The target is the TnpV protein from Negativicutes: MNSKTNIDVETKYFGGMASIRRQYLKEVKPELWKELVESGEAAAYLERFEEEYSEKFSRMENRMLEKEGILGHPAPGMDWYTWMTRCTQIHEQVREILSAEIQS

The starting binder is a nanobody (VHH), numbered sequentially along its chain: EVQLVESGGGLVQPGGSLRLSCAASGFSLRFEPMSWVRQAPGKGLEWVSYIGASEKNINYADSVKGRFTISRDNSKNTLYLQMNSLRAEDTASYYCARLIGGDLGKAVWGQGTLVTVSS

Predicted structure:
Amino acid sequence: MNSKTNIDVETKYFGGMASIRRQYLKEVKPELWKELVESGEAAAYLERFEEEYSEKFSRMENRMLEKEGILGHPAPGMDWYTWMTRCTQIHEQVREILSAEIQS
Amino acid sequence: EVQLVESGGGLVQPGGSLRLSCAASGFSLRFEPMSWVRQAPGKGLEWVSYIGASEKNINYADSVKGRFTISRDNSKNTLYLQMNSLRAEDTASYYCARLIGGDLGKAVWGQGTLVTVSS
């Protein structure tokens, strides 16, 4: 097995859910984080984490938008600005739910 | 830090096409709500298009629907606006924006790219 790729996970910006998970591990589970870094698996871990949670994010957001009847379009009588604001609010609700899950 | 940089504007004849790019740095576009907004000379801001976490949640202002297409390429961390069948009234500075919650005062904006549609 020849892996020569080293990624400095302390300085790389992943964005999204992986960044929250990285900070949680560093602050709350530093021994696990240290093990991941020393084994050379931290970058791969965070990438898989980001992929998994991106899918979960999309499914949850779409389900919540669909329940309100605004997935991909405003509700009847709803103007565009109200639609965009509501979609953004729902996005942030999903982010809050998943962020709490990630930090546990 | 967080930046959005628009490009791809220019002078084009009516009926022509342009593709605008919005390169993001300091954060991932992957599932972020993003918008294109434009400002015609001497006018206020006009919303153009929105893309949510998934491509199932895309919409457009009526004035551009059917002519403009919003998309993103996560591998390049870049948002696009494909503009076809351009008209003189599409002349404006075009901005991409990262929307943060329901508080539009927290949006992150680029510096804009000028599109001029003229004979």

The site is mostly helical. The target's Trp80, Trp83 and Met84 form a hydrophobic patch under the binder's Trp47 and Tyr50. CDR2 reaches the target's Asn62 and the loop at Gly72, while CDR1 meets its Phe57, His91 and Arg95. All structures and outcomes here are computed, and none is confirmed by experiment.

## Candidate 1: F27S

Against the starting design, F27S wins on predicted affinity. In CDR1, Phe27 only grazes the target's Tyr13, and serine makes no lasting contact. The binder's Leu104 gains packing on the target's Met84, but the benefit has no clear local explanation. This variant becomes the parent sequence, on which further substitutions are made.

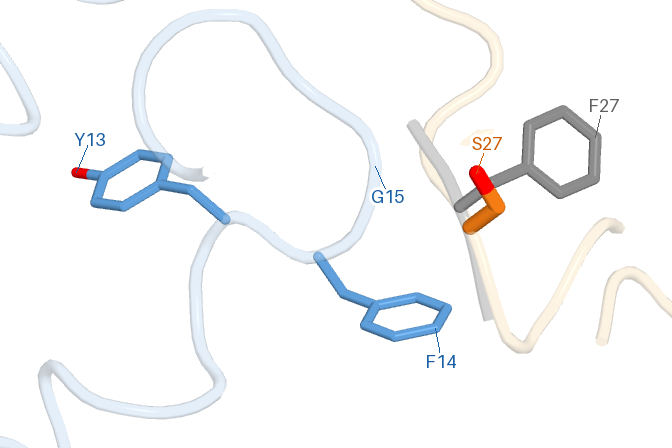
F27S beside the target's Tyr13, Phe14 and Gly15, with the old side chain gray, the new one orange and target residues blue. Here and below, any dashes link polar atoms that lie close in one sampled model; the text counts only contacts that most of the models share.

## Candidate 2: S54D/G101Y

In simulations of the complex, S54D/G101Y is predicted to bind far less favorably than the parent sequence. In CDR2, Asp54 keeps serine's hydrogen bond to the target's Asn62 and adds one to its Ser58. In CDR3, Tyr101 packs on the target's Glu92, which glycine only brushes. However, the binder's Ala53 loses its backbone hydrogen bond to the target's Glu61. Aspartate may be unwelcome near that acid, though tyrosine's bulk could also be responsible.

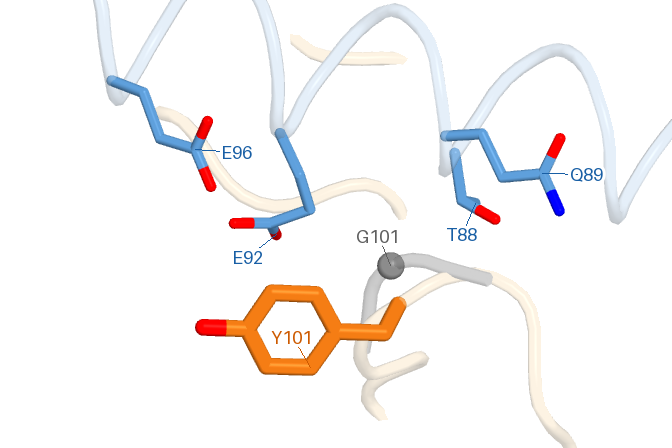
G101Y near the target's Thr88, Gln89, Glu92 and Glu96.

## Candidate 3: P33T/L99G

Swap in P33T/L99G and the model predicts a weaker binder. Thr33 in CDR1 keeps proline's contact with the target's His91 but not with its Thr88. Gly99 in CDR3 gives up leucine's packing on that same threonine, and the binder's Leu104 leaves the target's Tyr81 and Met84. Reduced coverage of this helix plausibly explains the loss.

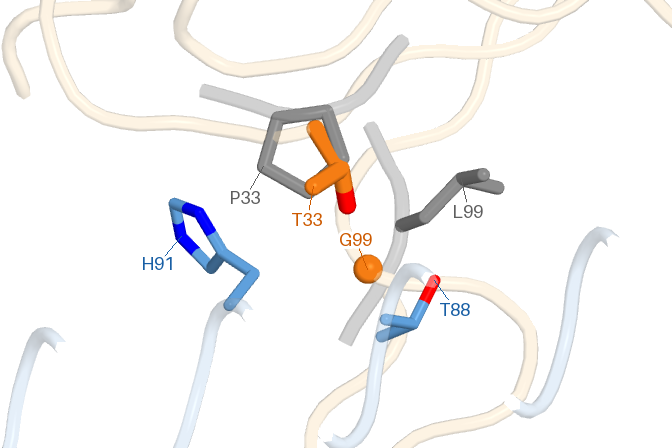
P33T/L99G beside the target's Thr88 and His91.

## Candidate 4: I100Y/G101A

Predicted binding by I100Y/G101A resembles that of the parent sequence. The binder's Ile100 barely reaches the target's Thr88, and tyrosine finds no steady partner. Ala101 adds packing on the target's Glu92. This stretch of CDR3 seems peripheral, and the pair is not kept.

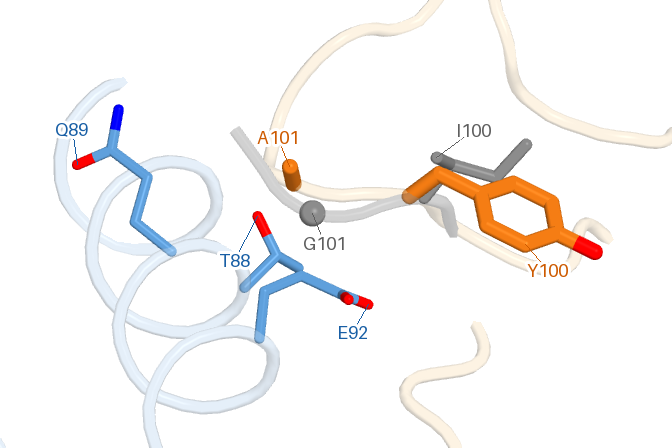
I100Y/G101A near the target's Thr88, Gln89 and Glu92.

## Candidate 5: S35A/Y50S/L104V

For S35A/Y50S/L104V, the predicted binding outlook is strongly negative. The model finds no reliable pose, so only the old contacts can be read. The binder's Tyr50 lies across the target's Trp80, Trp83, Met84 and Cys87, Leu104 covers the target's Tyr81 and Met84, and Ser35 skims that methionine. Shrinking all three probably strips the hydrophobic patch of cover.

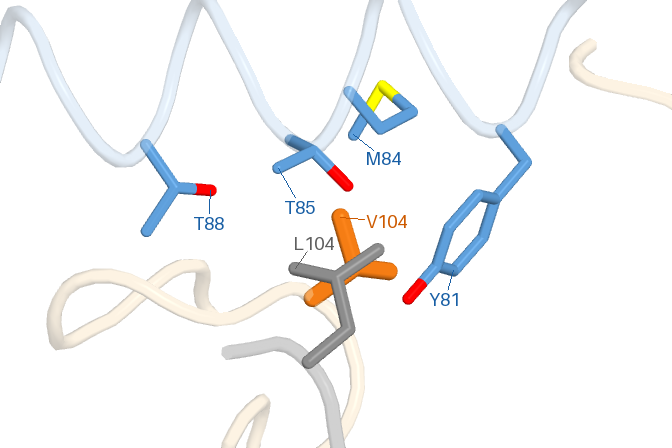
L104V with the target's Tyr81, Met84, Thr85 and Thr88.

## Candidate 6: N57M

N57M is predicted to render the binder far less potent. Asn57 in CDR2 packs on the target's Leu65, Leu71 and Trp83 while hydrogen bonding to the backbone of its Gly72. Methionine keeps the packing and reaches the target's Cys87, but cannot supply that bond. The binder's Ser54 also loses its bond to the target's Asn62. Despite greasy surroundings, this position appears to need a compact polar group.

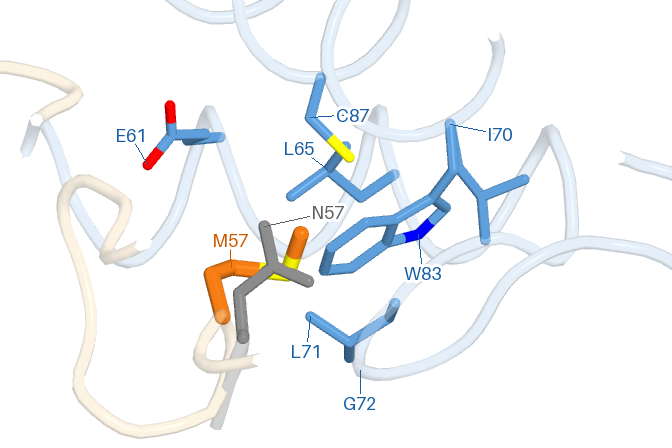
N57M among the target's Leu65, Leu71, Gly72, Trp83 and Cys87.

## Candidate 7: N57Y/I58Y/N59F

Against the parent sequence, N57Y/I58Y/N59F loses heavily on predicted affinity. No dependable pose emerges. The binder's Asn57 and Asn59 both normally hydrogen bond to the target's Gly72 backbone, which Ile58 only brushes. Three aromatic rings likely break those bonds and crowd CDR2.

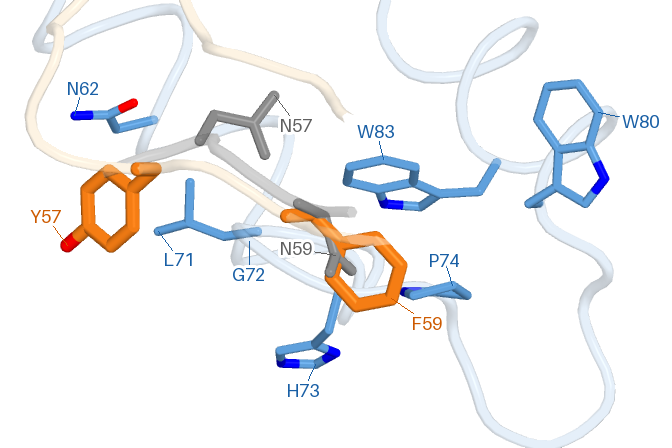
N57Y and N59F near the target's Leu71, Gly72, Trp80 and Trp83.

## Candidate 8: P33A/K56R

In simulations, P33A/K56R is predicted to bind more favorably than the parent sequence. Ala33 gives up proline's packing on the target's Thr88, but stays on its His91 and adds a backbone hydrogen bond there. Unlike proline, alanine has a backbone NH to offer. In CDR2, Lys56 hardly engages the target, whereas arginine forms a salt bridge with the target's Glu66 and packs on its Leu71. Either substitution could drive the gain, and both enter the parent sequence.

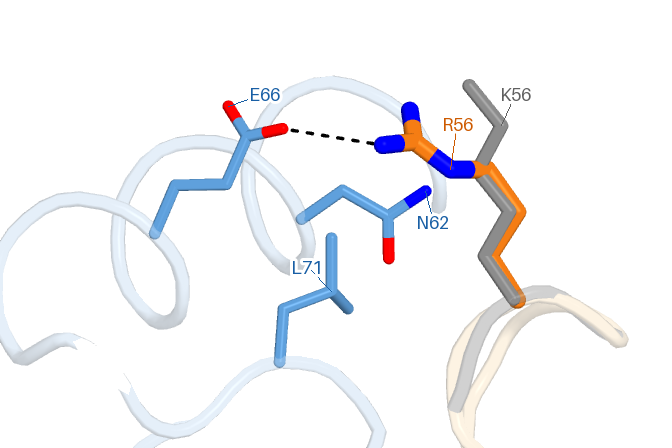
K56R beside the target's Asn62, Glu66 and Leu71.

## Candidate 9: L104M

Swap in L104M and the binder is expected to bind much like the parent sequence. Leu104 in CDR3 rests on the target's Met84, and the longer methionine also reaches its Tyr81. The binder's Ala33 loses its hydrogen bond to the target's His91, perhaps offsetting this. The parent sequence stays unchanged.

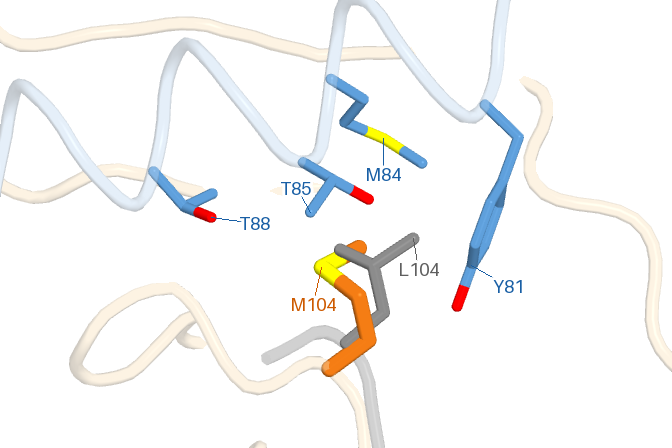
L104M against the target's Tyr81, Met84, Thr85 and Thr88.

## Candidate 10: S35E

Predicted binding by S35E trails far behind that of the parent sequence. Both serine and glutamate only skim the target's Met84, but the binder's framework Trp47 loses its backbone hydrogen bond to the target's Trp80 and its packing on Tyr81. A larger, charged side chain probably fits poorly beside this hydrophobic patch.

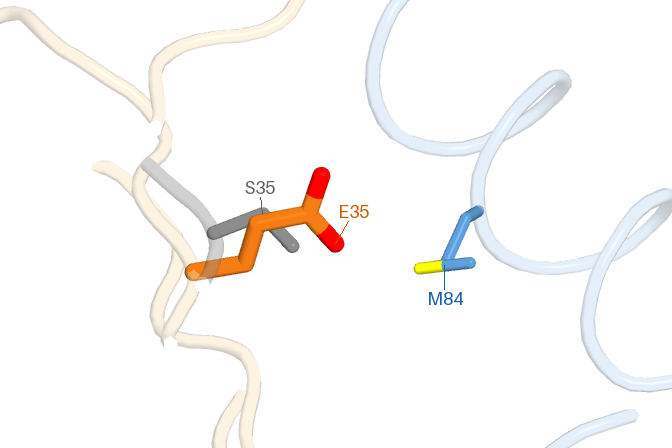
S35E near the target's Met84.

## Candidate 11: G26Y/G101T

For G26Y/G101T, the predicted binding outlook is neutral. Tyr26 in CDR1, like glycine, merely grazes the target's Tyr13. Thr101 packs on the target's Glu92 in place of glycine's backbone hydrogen bond, apparently an even trade. Neither is kept.

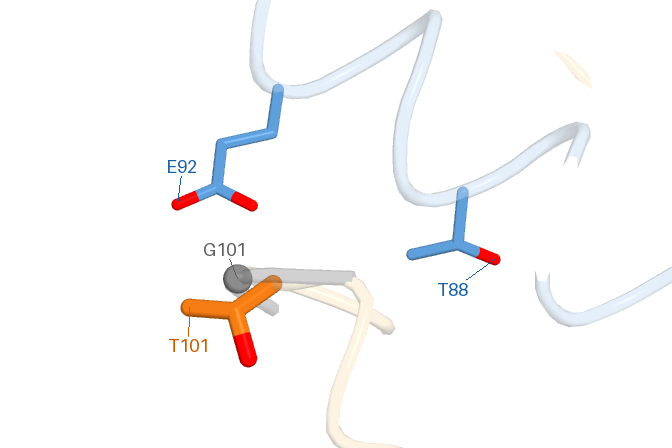
G101T beside the target's Thr88 and Glu92.

## Candidate 12: G102R

G102R is predicted to leave the binder about as potent as the parent sequence. Gly102 in CDR3 scarcely meets the target's Thr88 and Gln89, while arginine packs on its Glu92 and forms a salt bridge with its Glu96. A salt bridge at the edge may only repay the cost of displacing water and ordering the side chain. The glycine stays.

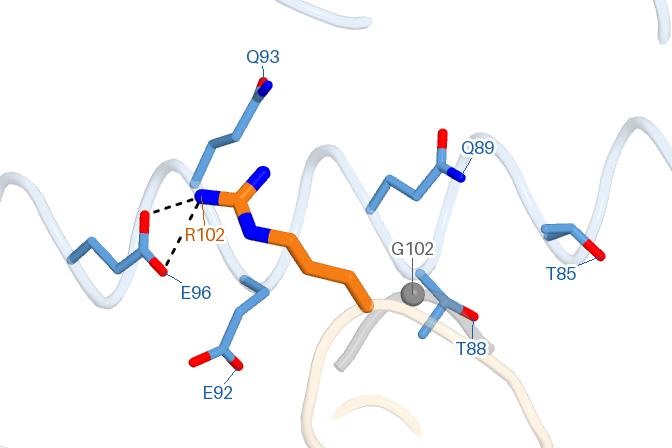
G102R near the target's Thr88, Gln89, Glu92 and Glu96.

## Candidate 13: G52L/I58P

Against the parent sequence, G52L/I58P loses by a wide margin on predicted affinity. The model cannot place it with confidence. The binder's Gly52 has only slight contact with the target's Glu61, as does Ile58 with the target's Gly72 and Trp83. Their role may be structural, with leucine crowding CDR2 or proline distorting the backbone between its two asparagines.

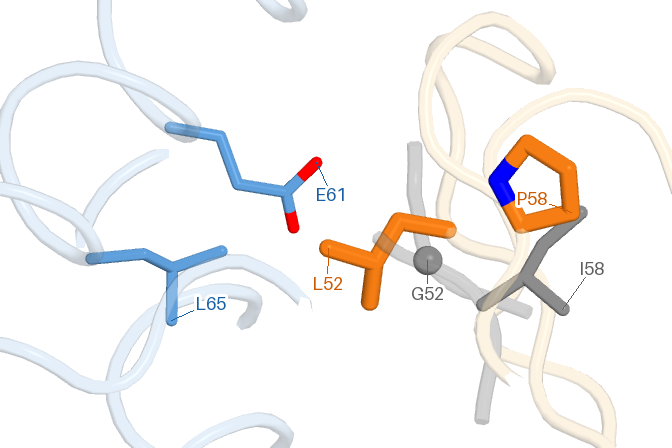
G52L/I58P with the target's Glu61 and Leu65.

## Candidate 14: F31L/A33N/N59Y

In simulations, F31L/A33N/N59Y is predicted to bind far less favorably than the parent sequence. Leu31 in CDR1 keeps phenylalanine's packing on the target's Ser54 and Phe57 but misses its Met17. Asn33 loses alanine's packing and hydrogen bond at the target's His91. Tyr59 still touches the target's Trp80 and Trp83 but drops the bond to its Gly72. The lost hydrogen bonds are plausible causes, though no substitution is isolated.

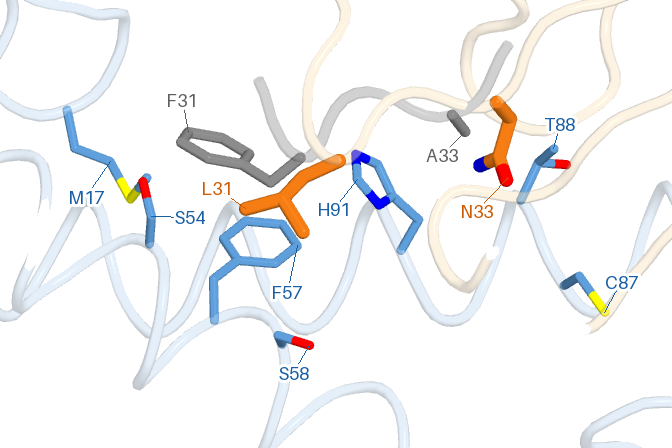
F31L and A33N near the target's Met17, Ser54, Phe57 and His91.

## Candidate 15: S27F/F31I/L104M

Swap in S27F/F31I/L104M and the model predicts a stronger binder. The restored Phe27 still only grazes the target's Tyr13, but the binder's Ser28 gains a backbone hydrogen bond to it. Ile31 gives up the target's Met17 while holding its Ser54, Phe57 and His91. Met104 extends leucine's contact with the target's Met84 to its Tyr81, Thr85 and Thr88.

L104M alone was neutral and removing Phe27 earlier helped, so the gain may come from F31I or from the combination. All three enter the parent sequence.

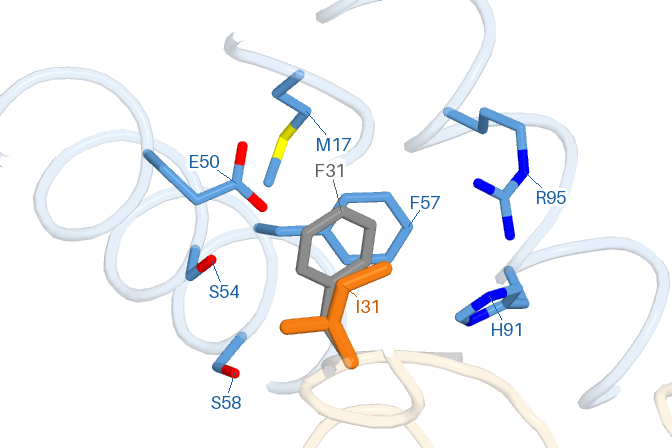
F31I among the target's Met17, Ser54, Phe57 and His91.

## Candidate 16: E32F

Predicted binding by E32F falls far short of the parent sequence. Glu32 in CDR1 forms a salt bridge with the target's Arg95, which phenylalanine can only pack against. The charge seems to be what counts, perhaps because the binder's own Arg98 also lies near that target arginine.

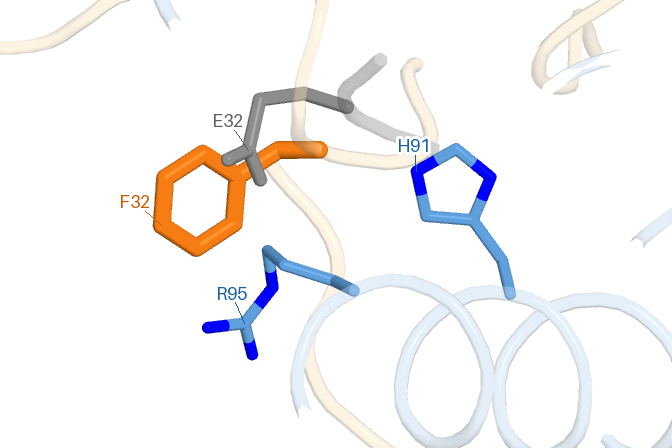
E32F near the target's His91 and Arg95, with the old binder laid onto the new pose.

## Candidate 17: E32Y/N59D

For E32Y/N59D, the predicted binding outlook is sharply negative. No trustworthy pose is found. Tyr32 lacks the charge for glutamate's salt bridge with the target's Arg95. Asp59 lacks the amide donor that asparagine presumably offers the target's Gly72 backbone. Either loss could be decisive.

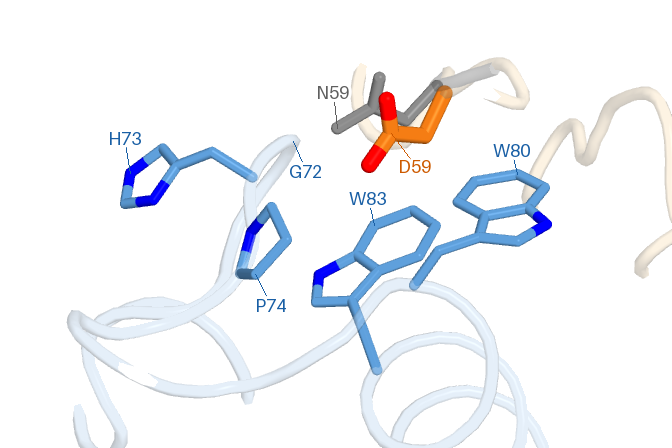
N59D near the target's Gly72, Trp80 and Trp83, with the variant laid onto the parent sequence's pose.

## What the target wants

The best design is candidate 15: EVQLVESGGGLVQPGGSLRLSCAASGFSLRIEAMSWVRQAPGKGLEWVSYIGASERNINYADSVKGRFTISRDNSKNTLYLQMNSLRAEDTASYYCARLIGGDMGKAVWGQGTLVTVSS

It differs from the start by F31I/P33A/K56R/L104M, has a confidently modelled interface and is predicted to bind far better.

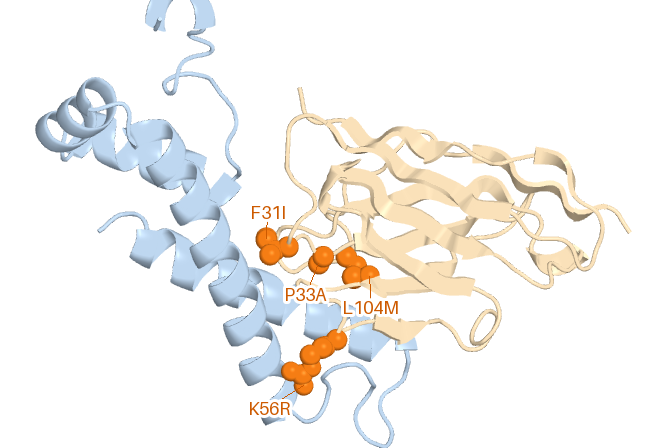
The final complex, with the target pale blue, the binder pale orange and side chains that differ from the start as orange spheres.

The predictions favor hydrophobic cover for the target's Trp80, Tyr81, Trp83 and Met84, supplied by the binder's Trp47, Tyr50 and methionine or leucine at 104. Beside that patch, they favor asparagines at binder positions 57 and 59, bonded to the target's Gly72 backbone, and an acid at 32 facing the target's Arg95. The single substitutions at 32 and 57 give the clearest evidence.

With support only from combined substitutions, they also favor the binder's Ile31 on the target's Phe57, a small Ala33 at the target's His91, and Arg56 paired with the target's Glu66. Extra contacts from binder positions 101 and 102 bring no predicted gain. The model argues against trading the polar anchors for hydrophobic bulk, placing an acid at binder position 35, or crowding and kinking CDR2.